Mutating a minibinder against ribosomal protein uL10

The target is large ribosomal subunit protein uL10 from Planctomycetota, possibly a single domain of it.

Target sequence: MSKPVKEYITNDLKSRWDGVSDALLVDVAELEANDTVALRKQLREKSIHLLVVKNSLARRATEGTSLGPAFEGLGGTTAVVWGAEDIVSLAKEVTKLADGKDFEKFETKGGVMDGAKLSPEEVKQVSKWPSRTEQLSMLMGQILSPGATLSGQLLAGGANLASQVKQISEKEEE

Starting binder sequence: NYLARYFDEEMREDLYIIKNYMQESRDGESERARLIYEAFKEEALEYAAERGADPEEFVEEFEEYFQQ

This is the structural model for those sequences.
Amino acid sequence: MSKPVKEYITNDLKSRWDGVSDALLVDVAELEANDTVALRKQLREKSIHLLVVKNSLARRATEGTSLGPAFEGLGGTTAVVWGAEDIVSLAKEVTKLADGKDFEKFETKGGVMDGAKLSPEEVKQVSKWPSRTEQLSMLMGQILSPGATLSGQLLAGGANLASQVKQISEKEEE
Amino acid sequence: NYLARYFDEEMREDLYIIKNYMQESRDGESERARLIYEAFKEEALEYAAERGADPEEFVEEFEEYFQQ
């Protein structure tokens, strides 16, 4: 492509990725047309963006940004995925798609998390982390657990005898 | 396909990238995507015409390729 077209693309990538610090790299080149349409629809429903880019132009567009490490040493083309609530939610959704039955040729190639390059294996590990929403749900579950209803003094930091006896009983029944 | 007759490997890769770019563009991004498309179409037409393509036939086939 010509220098003017390259400049238009580079400037557009800078605009699209303004304020973006986390992204994943995926391979979608072997997907059939129907699968690509379905993939884009599912991603759009989750507020996830996917864009096929020339790695040289992506590298130029991300120079000096936290996304830049994702494109170092890459040639050819890749699909860049970003958005969702956070990198954990993004990694969960992308890993679900890559492991699923609907998109056999969809593959994770790596990513970047706030300037740190991720391998495909590291993306999978990030997908196992609790998301921000899951962390809040886990905290609320601890506050509202049945253990809290056993003693009003748990808010005061004391343990009581009834709770200890109950734990011993349950252990012996196993 | 028709377009591939006039393009080298690099130009075919560029065609793939631009097509996917147009498919992913959203409302707030459509003007920039349109500018990229029009600039690439003009370049592609010049490239193909220098290699013997009929301009009217090429534009018709080019536009059809992007409407998929």

Every structure and binding effect described here is predicted by computation rather than measured.

Problem: What happens when the first trial makes the mutation I36F in the binder's third helix?

Solution: Computed binding goes down sharply. The isoleucine rests against Y8 and I9 on a target helix, and phenylalanine keeps both and reaches V5 too. The binder gains some contacts elsewhere, but its Y21, R32 and A39 lose contacts with that same helix. The ring may be too bulky to let the helices sit together as before.

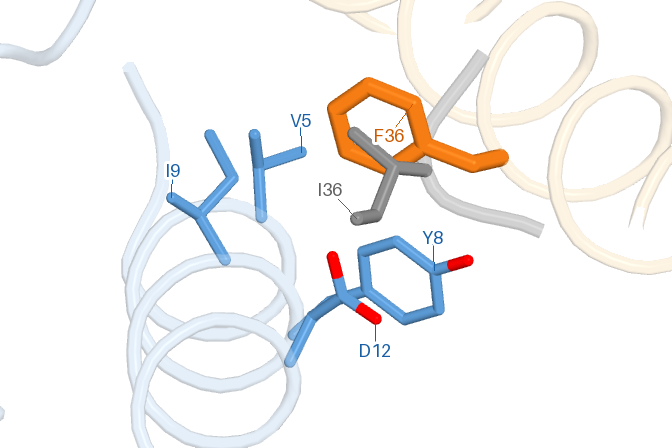
I36F near target V5, Y8, I9 and D12, with the old side chain gray, the new one orange and target residues blue. Dashes in these pictures mark polar contacts in a single prediction; the text follows the consensus of the predictions, so the two can differ.

Problem: How does R26E, a charge reversal in a binder loop, affect the design?

Solution: The predicted effect is neutral. The arginine has no lasting contact with the target, while the glutamate forms a salt bridge with target R44. An exposed charge pair competes with water, which may be why it adds so little. The starting design remains the parent sequence.

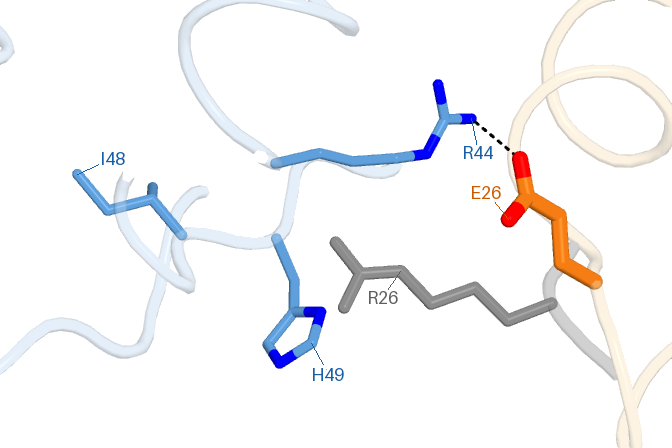
R26E with target R44, I48 and H49.

Problem: What comes of K19H+R32L, in the second and third helices?

Solution: Computed binding stays about level, and neither mutation is kept. Binder position 19 stays clear of the target with either side chain. At 32, leucine gives up the arginine's salt bridge to target D12 but lies against target Y8 and D12, so added nonpolar contact may offset the lost charge pair.

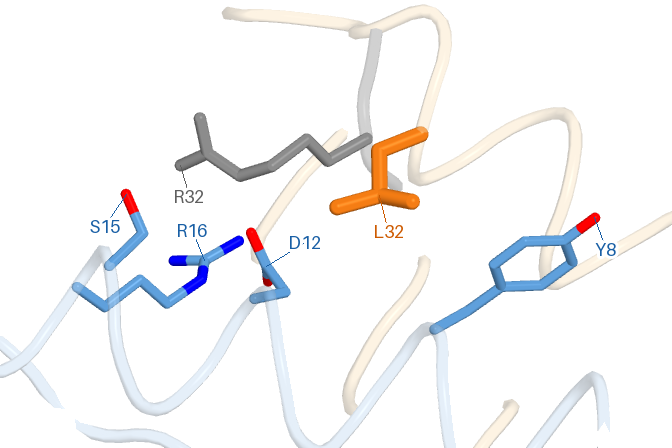
R32L with target Y8, D12, S15 and R16.

Problem: What does the loop mutation R26V do?

Solution: It performs much like the parent sequence in silico and is not adopted. Neither arginine nor valine makes a persistent target contact here, so this position seems to contribute little.

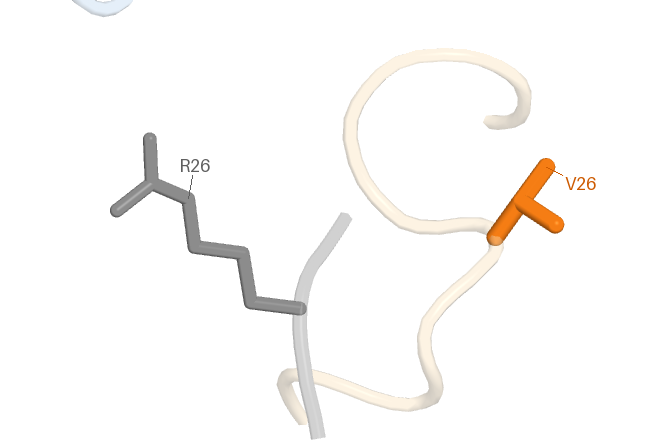
R26V, with the old binder superimposed on the new pose and no target residue near enough to draw.

Problem: How does the binder fare with N20S+A39L, in the second and third helices?

Solution: The predicted effect is positive, and this becomes the parent sequence. Serine keeps the asparagine's hydrogen bond to target R40 and its contact with target V52, and adds a hydrogen bond to the V52 backbone. Leucine at 39 meets target Y8, as alanine did, with a larger nonpolar side chain. The binder's E13, Y16 and I17 also gain contacts. A short serine may let its helix settle closer to the target strand, but the two mutations cannot be credited separately.

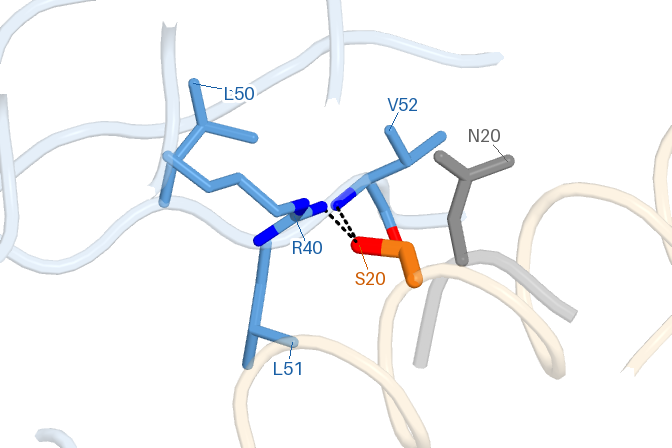
N20S with target R40, L50, L51 and V52.

Problem: What follows from K19H alone on the new parent sequence?

Solution: The design is less likely to bind, by the model, and is dropped. Neither lysine nor histidine holds a contact with the target, yet binder Y21 loses target I9 and binder Q23 loses a backbone hydrogen bond with target R44. The effect is presumably indirect, and the contacts do not explain why the same mutation was tolerated earlier alongside R32L.

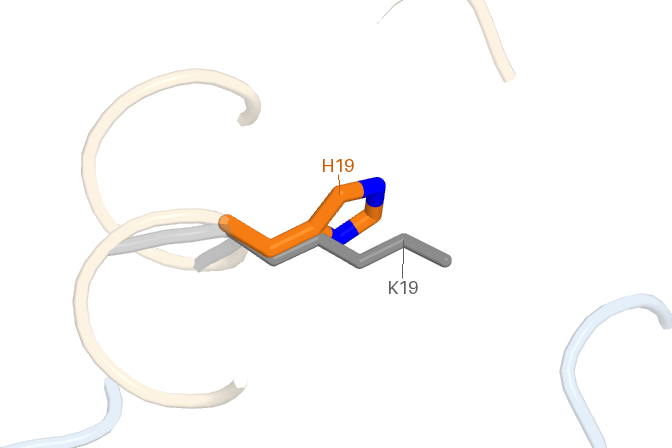
K19H, with no target residue close enough to be drawn.

Problem: What is the result of E13N+E43H, in the second and third helices?

Solution: The pair underperforms in silico and is set aside. Binder E13 leans on target T77, which asparagine only grazes. Binder E43 hydrogen-bonds to both the side chain and backbone of target S2, whereas histidine hardly reaches it. Losing this polar hold near the start of the target chain is a plausible cause, though either mutation could contribute.

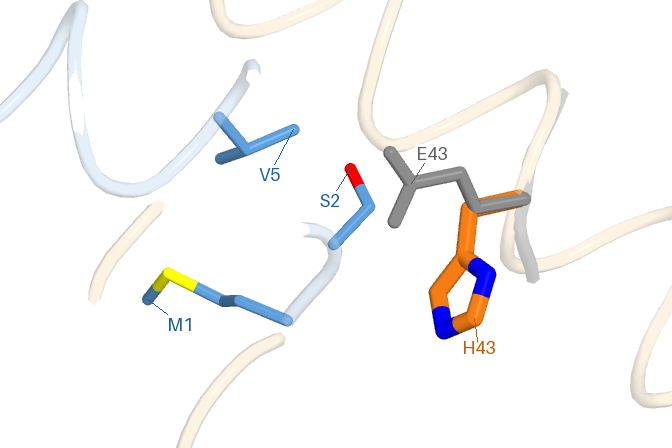
E43H with target M1, S2 and V5.

Problem: What does I17Y+R26E do in the second helix and the loop after it?

Solution: Computed binding falls steeply, so the parent sequence stands. Binder I17 nestles against target V52, V53, K54 and T77. Tyrosine loses T77, and the binder's E13 and Y16 also lose contacts. In the loop, R26 now lies against the like-charged target R44, which glutamate only brushes. Since R26E was neutral on the starting design, the bulky tyrosine is the likelier cause, although it is not tested alone.

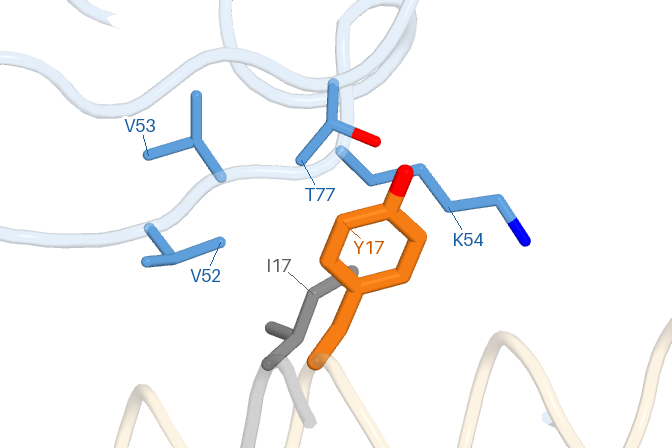
I17Y with target V52, V53, K54 and T77.

Problem: How does the third helix respond to I36F+E43F?

Solution: The predicted effect is strongly negative, and both mutations are discarded. In the parent sequence, I36 sits against target Y8 and I9, and E43 hydrogen-bonds to target S2. The mutant cannot be placed reliably on the target, so its contacts are unknown. I36F already fared poorly alone, and phenylalanine at 43 lacks the polar group that those hydrogen bonds need.

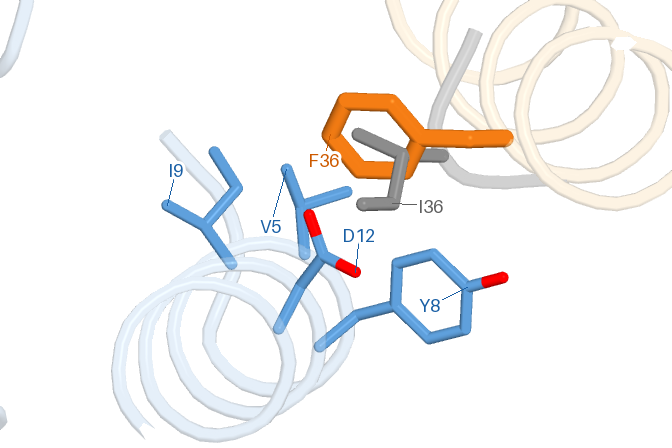
I36F with target V5, Y8, I9 and D12.

Problem: What happens with Y21I in the second helix?

Solution: Computed binding goes up, and the mutation joins the parent sequence. Tyrosine touches target I9, D12, R16 and L51 and hydrogen-bonds to D12, while isoleucine retains only I9. However, binder R32 gains a hydrogen bond to target S15, and binder I36 now reaches target D12. Removing the ring may let the binder's third helix fit the target better, even though position 21 itself touches less.

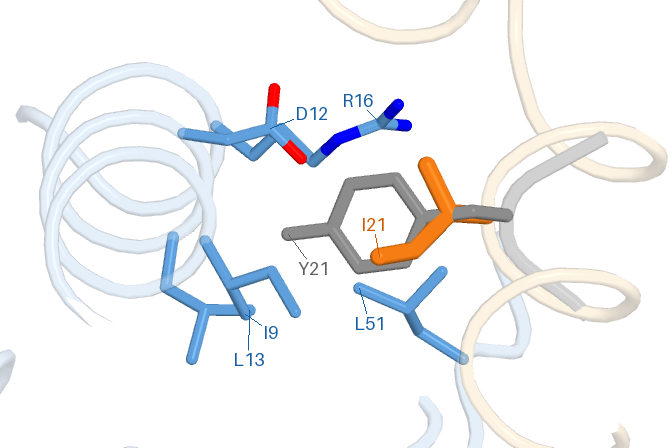
Y21I with target I9, D12, L13, R16 and L51.

Problem: What is the effect of S20Q+E24D, a helical turn apart?

Solution: The binder is far less likely to bind, by the model, and the pair is rejected. Glutamine at 20 still hydrogen-bonds to target R40 but loses the bond to the target's V52 backbone. Binder E24 forms a salt bridge with target R40, hydrogen-bonds to H49 and lies along H49, L50 and L51. The shorter aspartate keeps only L51 and pairs with target R16 instead, while binder Q23 also lets go of R40. Side-chain length seems to matter here, though the two effects are not separated.

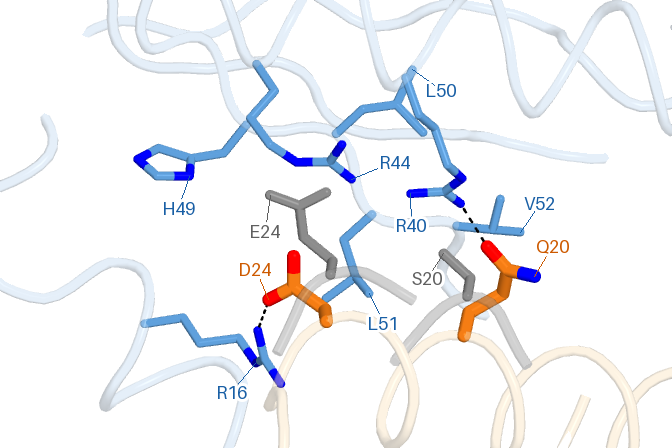
S20Q+E24D with target R16, R40, R44, H49, L50, L51 and V52.

Problem: How does E24W+E29Y, in the second and third helices, turn out?

Solution: It underperforms by a wide margin in silico and goes no further. Tryptophan at 24 lies against target R40, L43 and L50, but the salt bridge to R40 and hydrogen bond to H49 disappear, as does binder S20's bond to R40. Tyrosine at 29 touches target S15 and R16 without the glutamate's salt bridge to R16. Aromatic surface appears to be a poor trade for these charge pairs taken together.

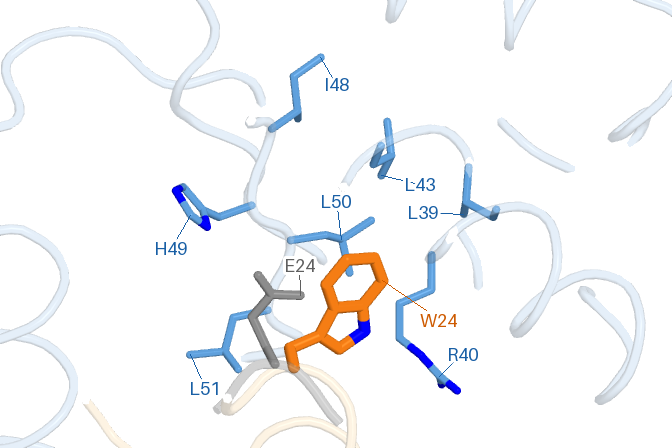
E24W with target L39, R40, L43, I48, H49, L50 and L51.

Problem: What does Y16L+Q23R do along the second helix?

Solution: Computed binding is essentially unchanged, and the parent sequence stays. Binder Y16 rests on target V52, which leucine scarcely meets. Arginine at 23 loses the glutamine's hydrogen bond to target R40, but still lies against it and keeps the backbone hydrogen bond with target R44. Neither weakened interaction seems essential.

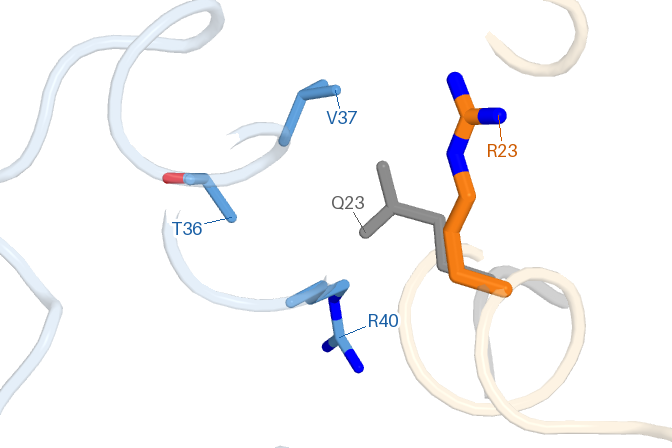
Q23R with target T36, V37 and R40.

Problem: What comes of E29G+R32L in the third helix?

Solution: The design is about as likely to bind as before, by the model, and is not carried forward. Glycine abandons the salt bridge to target R16. Leucine loses the arginine's salt bridge to target D12 and hydrogen bond to S15, but removes a positive charge near R16 and contacts target Y8, N11 and D12. These changes may cancel. The tolerated loss of E29 also hints that position 24 mattered more in E24W+E29Y.

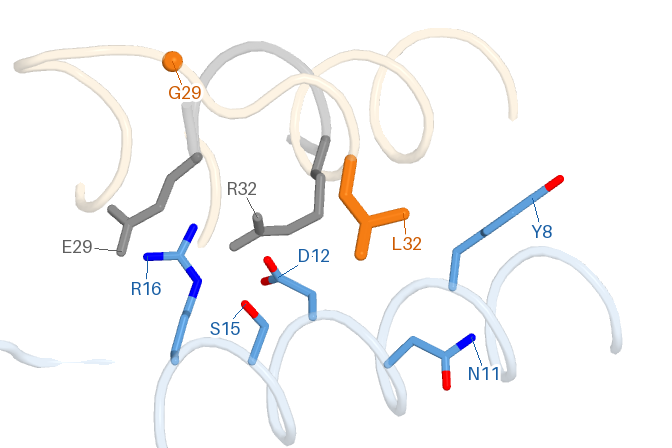
E29G+R32L with target Y8, N11, D12, S15 and R16.

Problem: How does Q23N+L35T, in the second and third helices, compare with the parent sequence?

Solution: There is no clear predicted effect, so neither mutation is retained. Asparagine at 23 stays against target R40 but loses the hydrogen bonds with R40 and R44. Threonine at 35 touches target Y8, as leucine did. Both positions appear to accept shorter side chains.

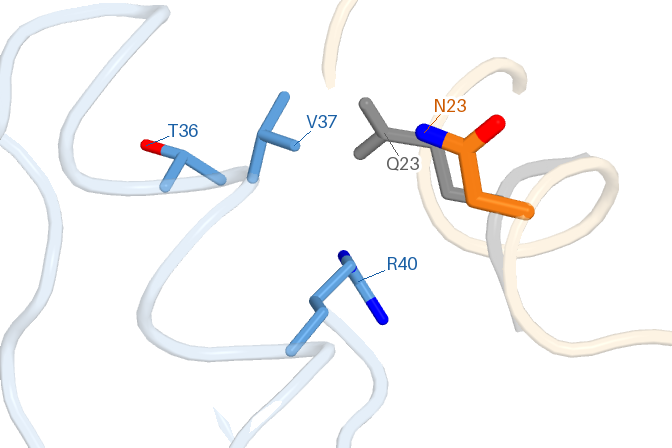
Q23N with target T36, V37 and R40.

Problem: What happens with F7L+L35K, in a binder loop and the third helix?

Solution: The pair outperforms the parent sequence in silico and replaces it. Position 7 has no regular target contact before or after. Lysine at 35 keeps the leucine's contact with target Y8, and its long chain could lie on the ring while leaving the charge in water. Binder E10 also gains a salt bridge to target K54. That may help, but the contacts do not show which mutation is responsible.

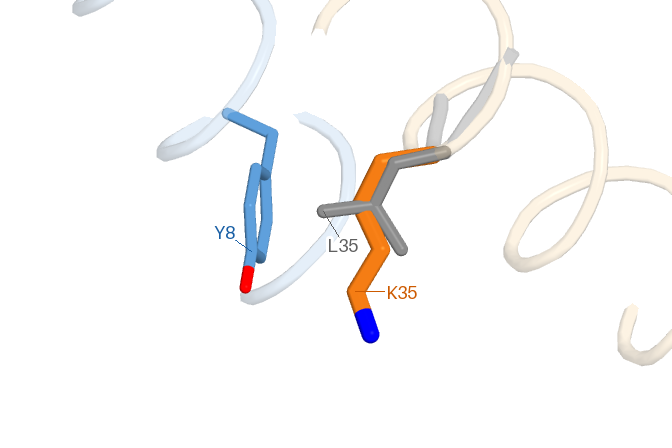
L35K with target Y8.

Problem: What is the outcome of Y16W+R32Y, in the second and third helices?

Solution: Computed binding holds roughly steady, and the parent sequence is kept. Tryptophan at 16 extends the tyrosine's contact with target V52 to V28, A29 and T77. Tyrosine at 32 trades the arginine's bonds to target D12 and S15 for contact with Y8, N11 and D12. Binder S30 gains a hydrogen bond to target D12, but binder E10 and E29 lose their salt bridges, possibly offsetting the broader contact.

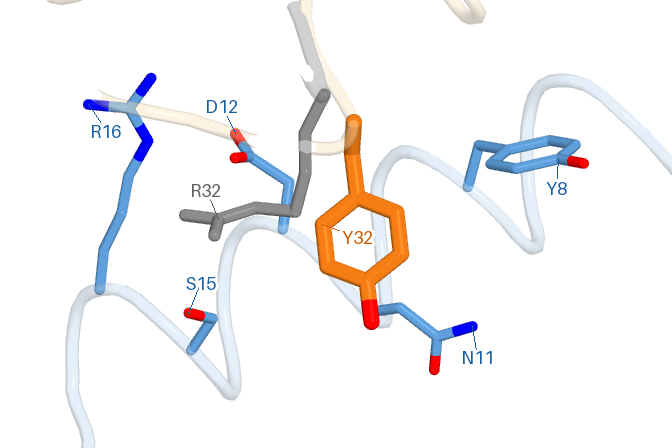
R32Y with target Y8, N11, D12, S15 and R16.

The best design overall carries F7L+N20S+Y21I+L35K+A39L. It far outperforms the starting design in silico, and its interface is predicted with confidence.

Final binder sequence: NYLARYLDEEMREDLYIIKSIMQESRDGESERARKIYELFKEEALEYAAERGADPEEFVEEFEEYFQQ

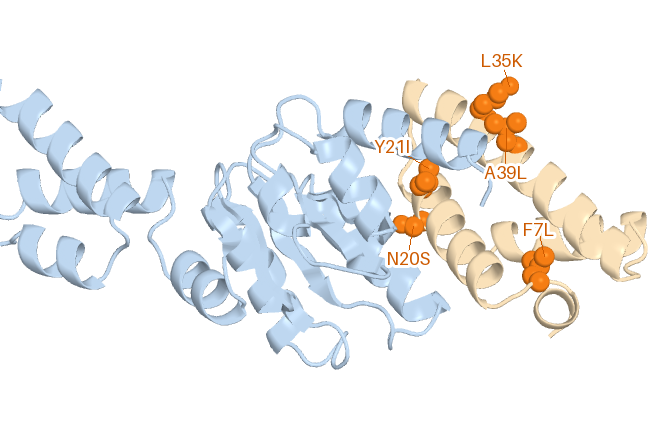
The final complex, with the target pale blue, the binder pale orange and the side chains that differ from the start as orange spheres.

Along the target's strand from H49 to K54 and the nearby R40, the predictions favor a compact nonpolar side chain at binder position 17, a small hydrogen-bonding serine at 20 and a full-length glutamate at 24. Against the target helix bearing Y8 and I9, they favor isoleucine at binder positions 21 and 36, with K35 and L39 beside target Y8. Acidic binder residues complete the modelled interface: E10 and D14 pair with target K54, and E43 hydrogen-bonds to target S2.

Binder positions 16, 23, 26 and 32 appear more permissive. The predictions argue against aromatic rings at 21 and 36 and, on evidence from paired mutations only, against a ring at 17, a long side chain at 20, or replacing E24 or E43. They also counsel care with K19, even though it lies off the interface. For this target, they favor side chains that fit the available space and preserve the polar bonds around R40, V52 and S2 over those that simply touch more of the surface.